User: The target is a bacterial carboxymuconolactone decarboxylase-like domain-containing protein.

Target sequence: MQRFTEAVEAQGLERSLVELVKIRASQVNGCAYCIDMHVLDAEAYGESHQRMHALAAWRETPFFTARERAALAYAEAATRLDHDEIDATLAVAQDHFTEDELVRLAWVVAMINTWNRVAISARATPGHHTPRARS

Starting minibinder: SEEEYERFLQLADELEIVVKFYLRNPNISPEDRKIAEKILEKVRELKKTSDPKEQLEIMKEIVELRQKLQ

The predicted pose of the binder on its target:
């Protein structure tokens, strides 16, 4: 009987990392609606303006950890469907993520790419997102 | 057009997969679960619709619902 109580993995990936990955994939796809949403969510969770503004050029900065850089590299490769880069970036990511974390990262990237396509196709207008309050 | 119809059908299939995967997570809040279930209902409605104008309106509804998820 497989249950989500095996879900020590339900802790999943840290929220800060997930939001950075979502922002970066959205930048690569040019989804203004999703950039707006996830920048505001990241800010609400304490992400710095410096890191968010530098995210499009993350390789050229010392602002991101090795774990964050590995996730961002994978997110870019998988978003572009660059098969050779996917293999190369997964090889690096294995040093910074468990197997369960890599599966979750892959799903985060796939899910944000799907939402990017939905928002772009619907011609969604950014500027209306309010991060949900935390209790 | 035929191209628009095929594009929306492909996107609806992809979106259904993503929303079903989201709903399998037992740790989402009851509020977010209710929103995601409504999204799934709209995705299924989208798959039954062949009118491009109606398809676009359903997609806009889906985007608005997505706005409410954490």
């Amino acid at each position: 009987m497989q249950r989500f109580t095996e879900a020590v993995e339900a802790q999943g990936l840290e929220r800060s990392l997930v939001e950075l990955v979502k922002i970066r994939a959205s930048q690569v796809n040019g989804c203004a609606y999703c950039i707006d949403m996830h920048v505001l969510d990241a800010e609400a969770y304490g992400e710095s303006h410096q890191r968010m503004h530098a995210l499009a050029a993350w390789r050229e900065t010392p602002f991101f950890t090795a774990r964050e850089r590995a996730a961002l590299a994978y997110a870019e490769a998988a978003t572009r469907l660059d098969h050779d880069e996917i293999d190369a970036t997964l090889a690096v990511a294995q040093d910074h993520f468990t197997e369960d974390e890599l599966v979750r990262l892959a799903w985060v990237v796939a899910m944000i790419n799907t939402w990017n396509r939905v928002a772009i196709s619907a011609r969604a207008t950014p500027g209306h997102h309010t991060p949900r309050a935390r209790s | 057009s035929e191209e628009e119809y095929e594009r929306f059908l492909q996107l609806a299939d992809e979106l259904e997969i993503v929303v079903k995967f989201y709903l399998r997570n037992p740790n989402i809040s009851p509020e977010d679960r209710k929103i995601a279930e409504k999204i799934l209902e709209k995705v299924r409605e989208l798959k039954k619709t062949s009118d491009p104008k109606e398809q676009l309106e359903i997609m806009k509804e889906i985007v608005e619902l997505r706005q409410k998820l954490q």

Reply: None of these binders has been made or tested, so every structure and binding effect is a prediction.

User: Does N27F make the binder bind the target better?

Reply: No, predicted binding stays about the same. N27, in a binder loop, has no stable partner, and phenylalanine only grazes target A7. Elsewhere, binder V63 loses its backbone hydrogen bond to target Y33, and binder R66 leaves target M37. The starting design remains the baseline.

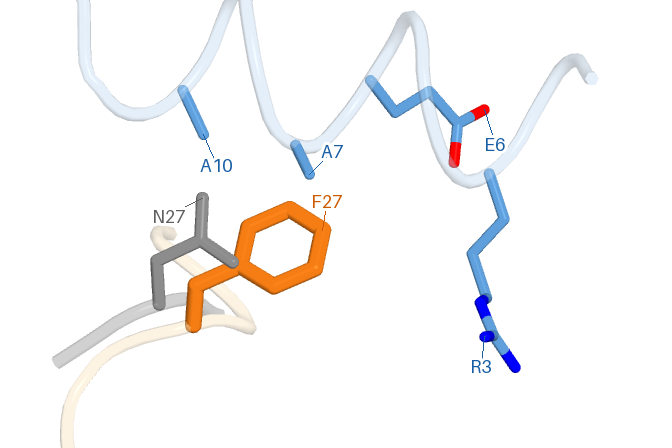
N27F with target R3, E6, A7 and A10, showing the old side chain in gray, the new in orange and target residues in blue. Only one of the repeated predictions is pictured each time, with dashes for its possible hydrogen bonds; a bond that most other predictions lack is treated as absent in the text.

User: Is binding gained or reduced with K60L?

Reply: Reduced, in the prediction. K60 in the binder's third helix only brushes target A122, yet with leucine the binder cannot be placed reliably. So faint a contact does not explain the loss.

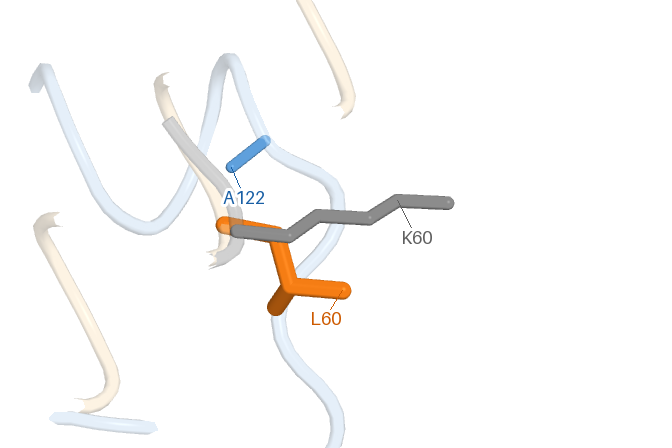
K60L with target A122.

User: Is binding enhanced by D32E+R66F+Q70I?

Reply: No, it is predicted to diminish, and the bound arrangement becomes uncertain. In the baseline, binder D32 forms a salt bridge with target R132, binder Q70 lies against target R132 and R134, and binder R66 rests on target M37 and W115. Disturbing these may outweigh any relief from removing R66's positive charge near target K22.

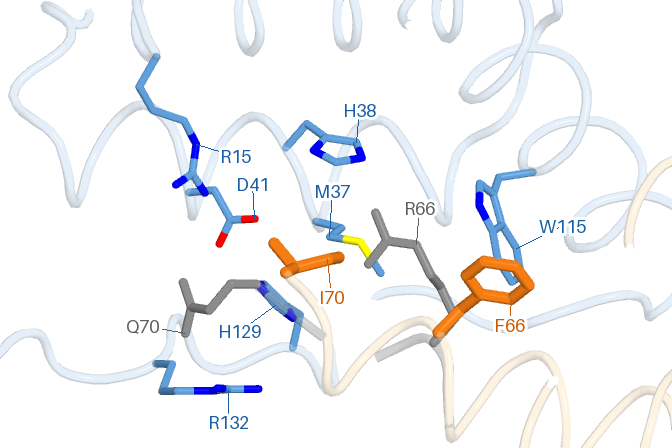
Q70I and R66F laid onto the baseline's pose, with target M37, W115 and R132.

User: Evaluate F21Y: better binder, worse binder, or equivalent?

Reply: Better binder, as modelled. Both rings sit in the first helix against target W107 and M111. Tyrosine keeps that packing and adds a hydroxyl, which may suit a partly exposed site, though no new hydrogen bond appears. Binder V63 loses its backbone bond to target Y33. This candidate becomes the baseline.

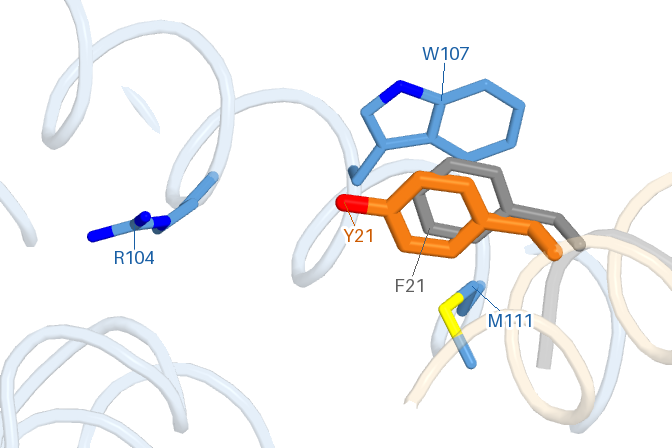
F21Y with target R104, W107 and M111.

User: Would you expect V18Q+R66I+Q67Y to help the binder engage the target?

Reply: No, it is expected to hinder engagement greatly, and no dependable complex emerges. Binder V18 sits against target M111 and T114, where a polar glutamine may be costly to bury. In the third helix, R66 leans on target M37 and W115, while binder Q67 hydrogen-bonds to target Y33 and the H128 backbone. Any of the substitutions could be responsible.

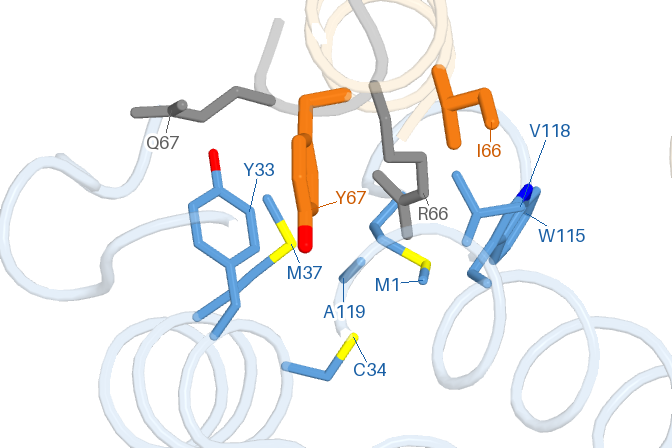
Q67Y and R66I with target Y33, M37 and W115.

User: Would L9K+N25D+P26Q be considered an affinity-maturing change?

Reply: Yes, it matures predicted affinity, and all three are carried forward. Position 9 is in the binder's first helix, and 25 and 26 are in the following loop. N25's faint contact with target Q11 disappears and none of the new residues holds the target, so contacts leave the gain unexplained.

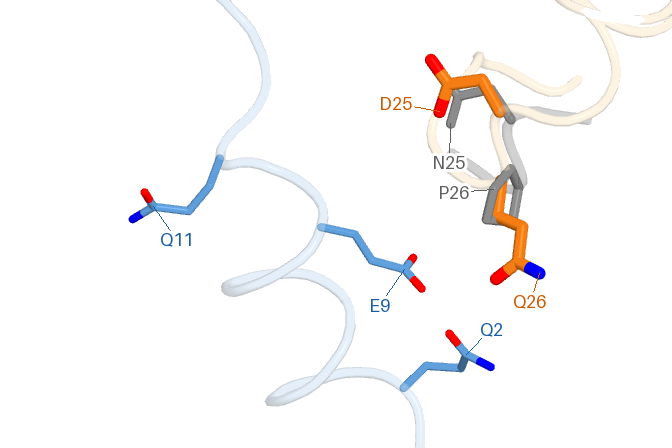
N25D and P26Q with target Q2, E9 and Q11.

User: Does L11M+Y22E+S29E make it bind better?

Reply: No, it is predicted to bind worse. Binder residue 11 moves from target R117 to V118 and S121, and loop residue 29 stops grazing target R132. Binder residue 22 still meets target M111, but now sets a carboxylate against that nonpolar side chain. This plausibly outweighs the contacts gained by binder M59 and Q67, although Y22E is not isolated.

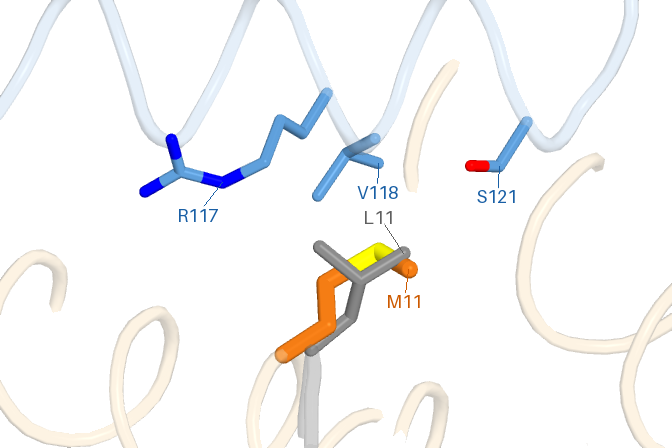
L11M with target R117, V118 and S121.

User: Is binding gained or reduced with D13N?

Reply: Neither; computed binding is essentially unchanged. This first-helix position makes no lasting target contact as an acid or an amide, so its charge seems dispensable. The baseline keeps D13.

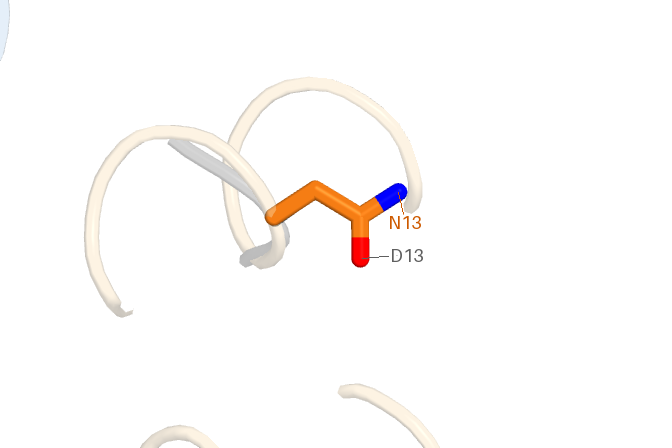
D13N, with no target residue near enough to draw.

User: Is binding enhanced by F8Y+K20E+Q26P?

Reply: Yes, predicted binding is enhanced, making this the baseline. Either ring at binder position 8 just skims target S121. Position 20, also in the first helix, and the restored loop proline have no steady partner. Binder Q70 gains packing against target P131 and a hydrogen bond to the R132 backbone, which may contribute, but no single substitution can be credited.

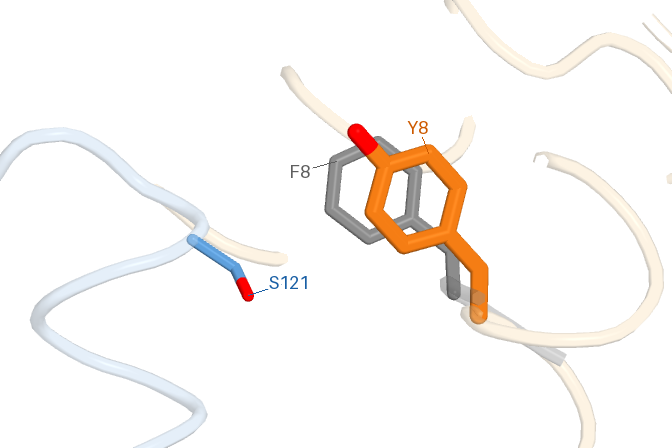
F8Y with target S121.

User: Evaluate R7E: better, worse, or equivalent?

Reply: A much worse binder, by prediction. Neither side chain at this first-helix position holds the target. Binder P26 picks up target V8 and binder Q70 leaves target P131, which hardly explains so large a drop. The charge reversal might unsettle the binder's already acidic N-terminus.

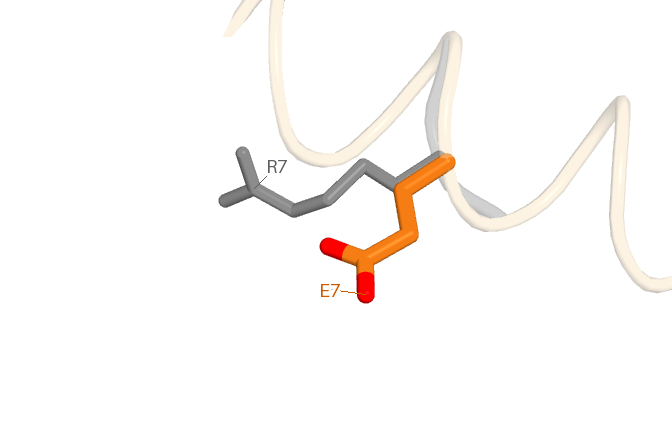
R7E, with no target residue within drawing range.

User: Would you expect N27F+L56F+Q67S to help engagement?

Reply: No, the prediction is that it hinders engagement. Binder F27 gains target Q11, and binder F56 reaches target R123 as well as A122. However, the short serine loses Q67's hydrogen bonds to target Y33 and the H128 backbone. Binder E31 also loses its salt bridge to target R132, and Q70 its packing with target P131. The added bulk apparently fails to compensate.

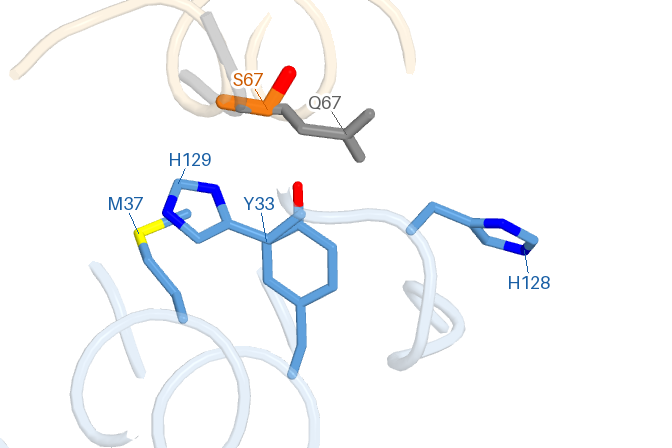
Q67S with target Y33, M37, H128 and H129.

User: Would Y8F+Y21F+D25N count as affinity maturation?

Reply: No, it sharply erodes predicted affinity. All three restore starting residues, with little change in contacts: binder residue 8 still skims target S121, residue 21 still meets target W107 and M111, and residue 25 loses only a light touch on target A7. The earlier gain from F21Y alone suggests that its reversal is part of the cost.

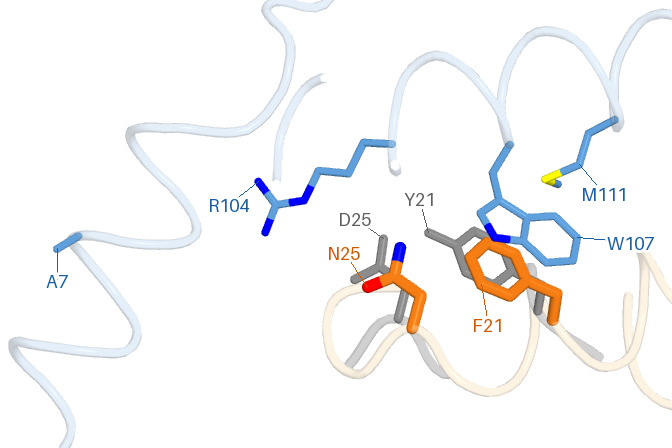
Y21F and D25N with target A7, R104, W107 and M111.

User: Does L11M+E31I+D32W improve binding?

Reply: No, modelled binding is far worse, with no trustworthy placement on the target. E31 and D32 in the binder's second helix both form salt bridges with target R132, which isoleucine and tryptophan cannot do. That is a likely cause, though L11M also alters a residue lying against target R117.

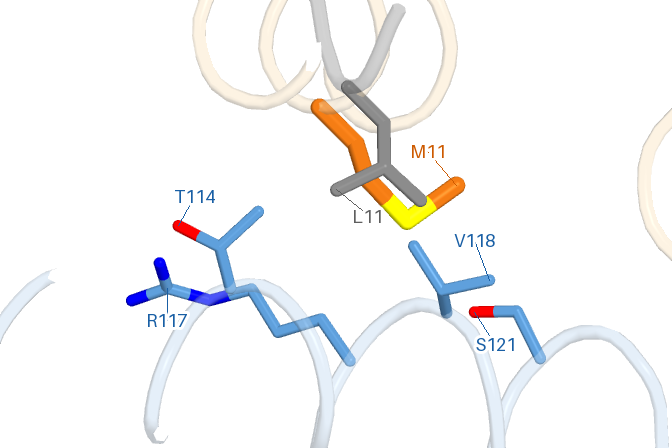
L11M with target T114, R117, V118 and S121.

User: Is binding gained or reduced with E14V?

Reply: Greatly reduced, in the prediction. E14 in the binder's first helix forms a salt bridge with target R117, whereas the short, uncharged valine merely brushes target T114. As the only substitution, it points to that charge pair being important.

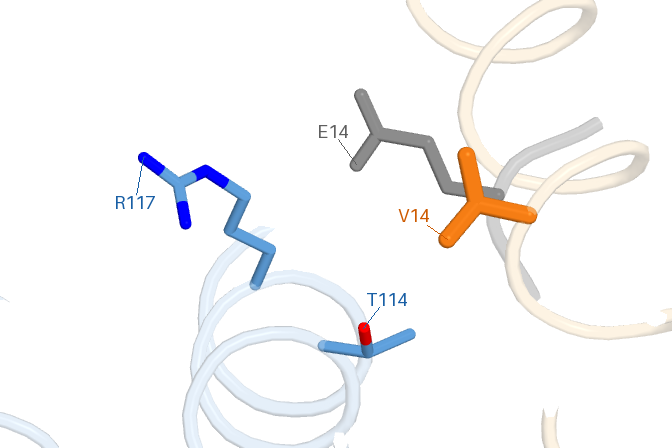
E14V with target T114 and R117.

User: Is binding enhanced by I17L+Y21Q+I39L?

Reply: No, predicted binding is strongly diminished. Binder residue 17 loses target W107, while residue 21 keeps that contact but loses target M111. Second-helix residue 39 stays on target W115, joined by binder V18, and binder Q70 loses its links to target P131 and the R132 backbone. Thinner coverage of target W107 and M111 may be the main cost.

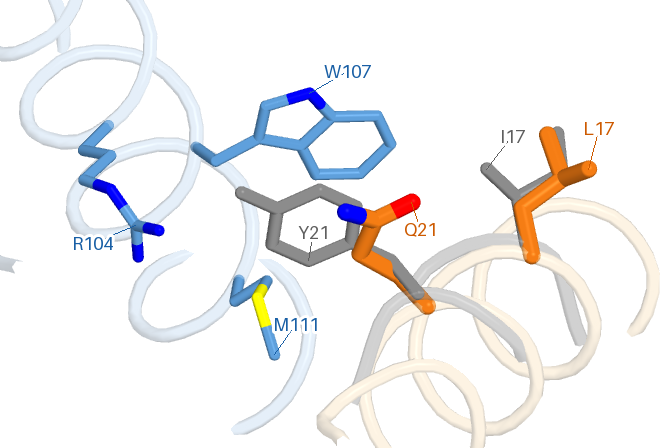
Y21Q and I17L with target R104, W107 and M111.

User: Evaluate Y21L: better, worse, or equivalent?

Reply: Far worse, as computed. Leucine meets target F4 and W107 but gives up M111, and the binder shifts. Binder Y22 gains packing and a hydrogen bond with target W115, but binder E31 loses its salt bridge and Q70 its links to target P131 and the R132 backbone. An aromatic ring seems necessary to span target W107 and M111.

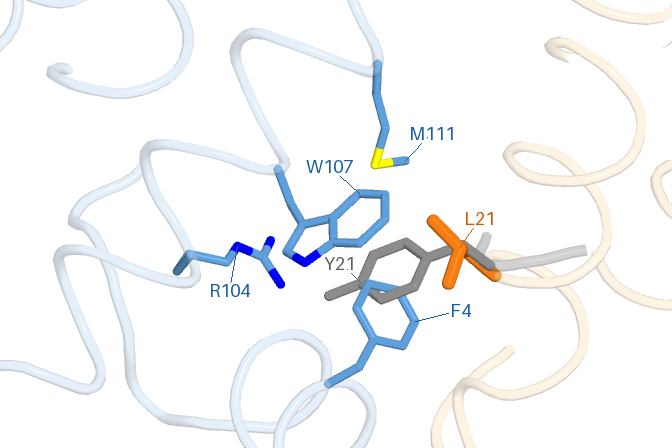
Y21L with target F4, R104, W107 and M111.

User: Would you expect Y8I+L11F+I17A to help engagement?

Reply: No, it is expected to hinder it severely, leaving no convincing bound arrangement. All three lie in the binder's first helix. Alanine is probably too short to replace I17 against target W107, phenylalanine may crowd L11's site by target R117, and isoleucine removes the ring near target S121. Their effects cannot be separated.

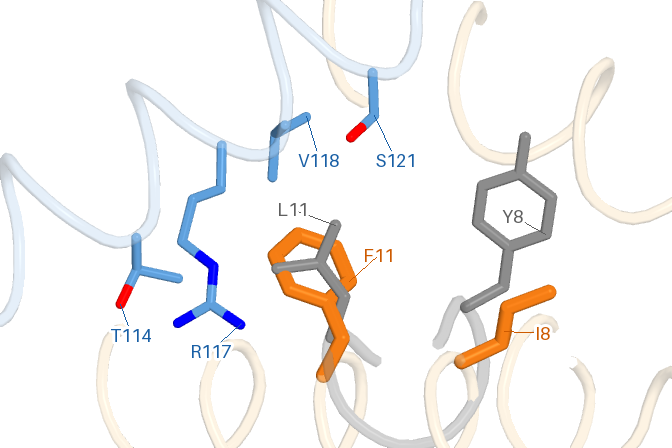
L11F and Y8I with target T114, R117, V118 and S121.

User: Would E14N+V18T+D25K be an affinity-maturing change?

Reply: No, predicted affinity falls steeply. Binder N14 loses the salt bridge to target R117, binder T18 keeps target M111 but loses T114, and binder K25 no longer grazes target A7. Binder Q70 again loses its links to target P131 and the R132 backbone. Given E14V, the missing salt bridge probably contributes.

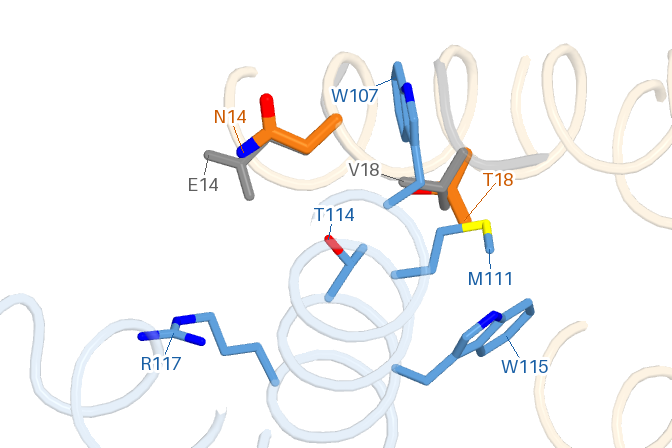
V18T and E14N with target M111, T114 and R117.

User: Does T49K make the binder bind better?

Reply: Yes, predicted binding goes up, and the substitution is kept. Neither threonine nor lysine in this binder loop makes a persistent target contact, so the interface offers no direct explanation.

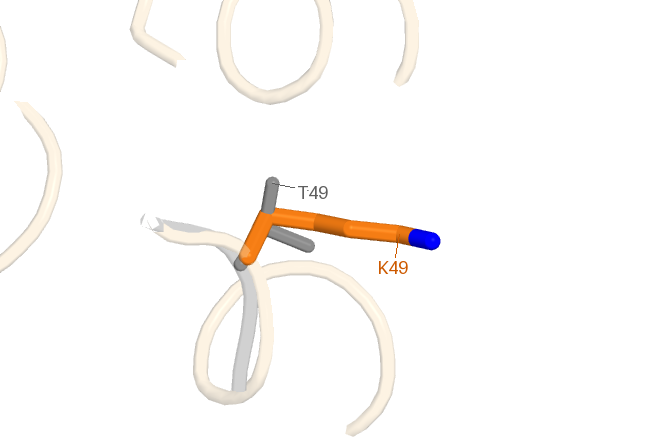
T49K, with no target residue close enough to show.

User: Which candidate is best overall?

Reply: The one carrying F8Y+L9K+K20E+F21Y+N25D+T49K, which has a confidently modelled interface and is predicted to bind far better than the starting design.

Final sequence: SEEEYERYKQLADELEIVVEYYLRDPNISPEDRKIAEKILEKVRELKKKSDPKEQLEIMKEIVELRQKLQ

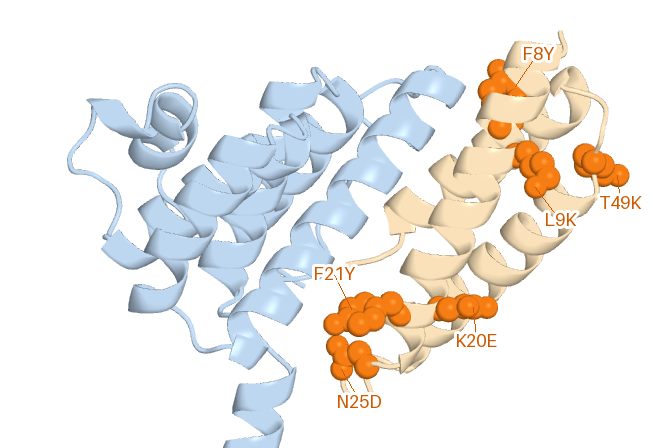
The final complex, with the target pale blue, the binder pale orange and side chains that differ from the start as orange spheres.

User: What does this target want from a binder?

Reply: The predictions favor a largely nonpolar face against target W107, M111, T114, W115 and V118, supplied by binder L11, L15, I17, V18, Y21, I39, M59 and I62. Position 21 does best with an aromatic ring, tyrosine ahead of phenylalanine.

Around that face, they favor acids opposite the target's arginines: binder E14 for target R117 and, on less direct evidence, binder E31 and D32 for target R132. Glutamine at binder position 67 appears to suit target Y33, H128 and H129.

They disfavor leucine at binder position 21 or 60, valine at 14 and glutamate at 7. Polar replacements at 18, an acid at 22 and replacing I17 also look risky, though these appear only in combinations. Several favored substitutions make no steady target contact, so positions outside the interface deserve attention too.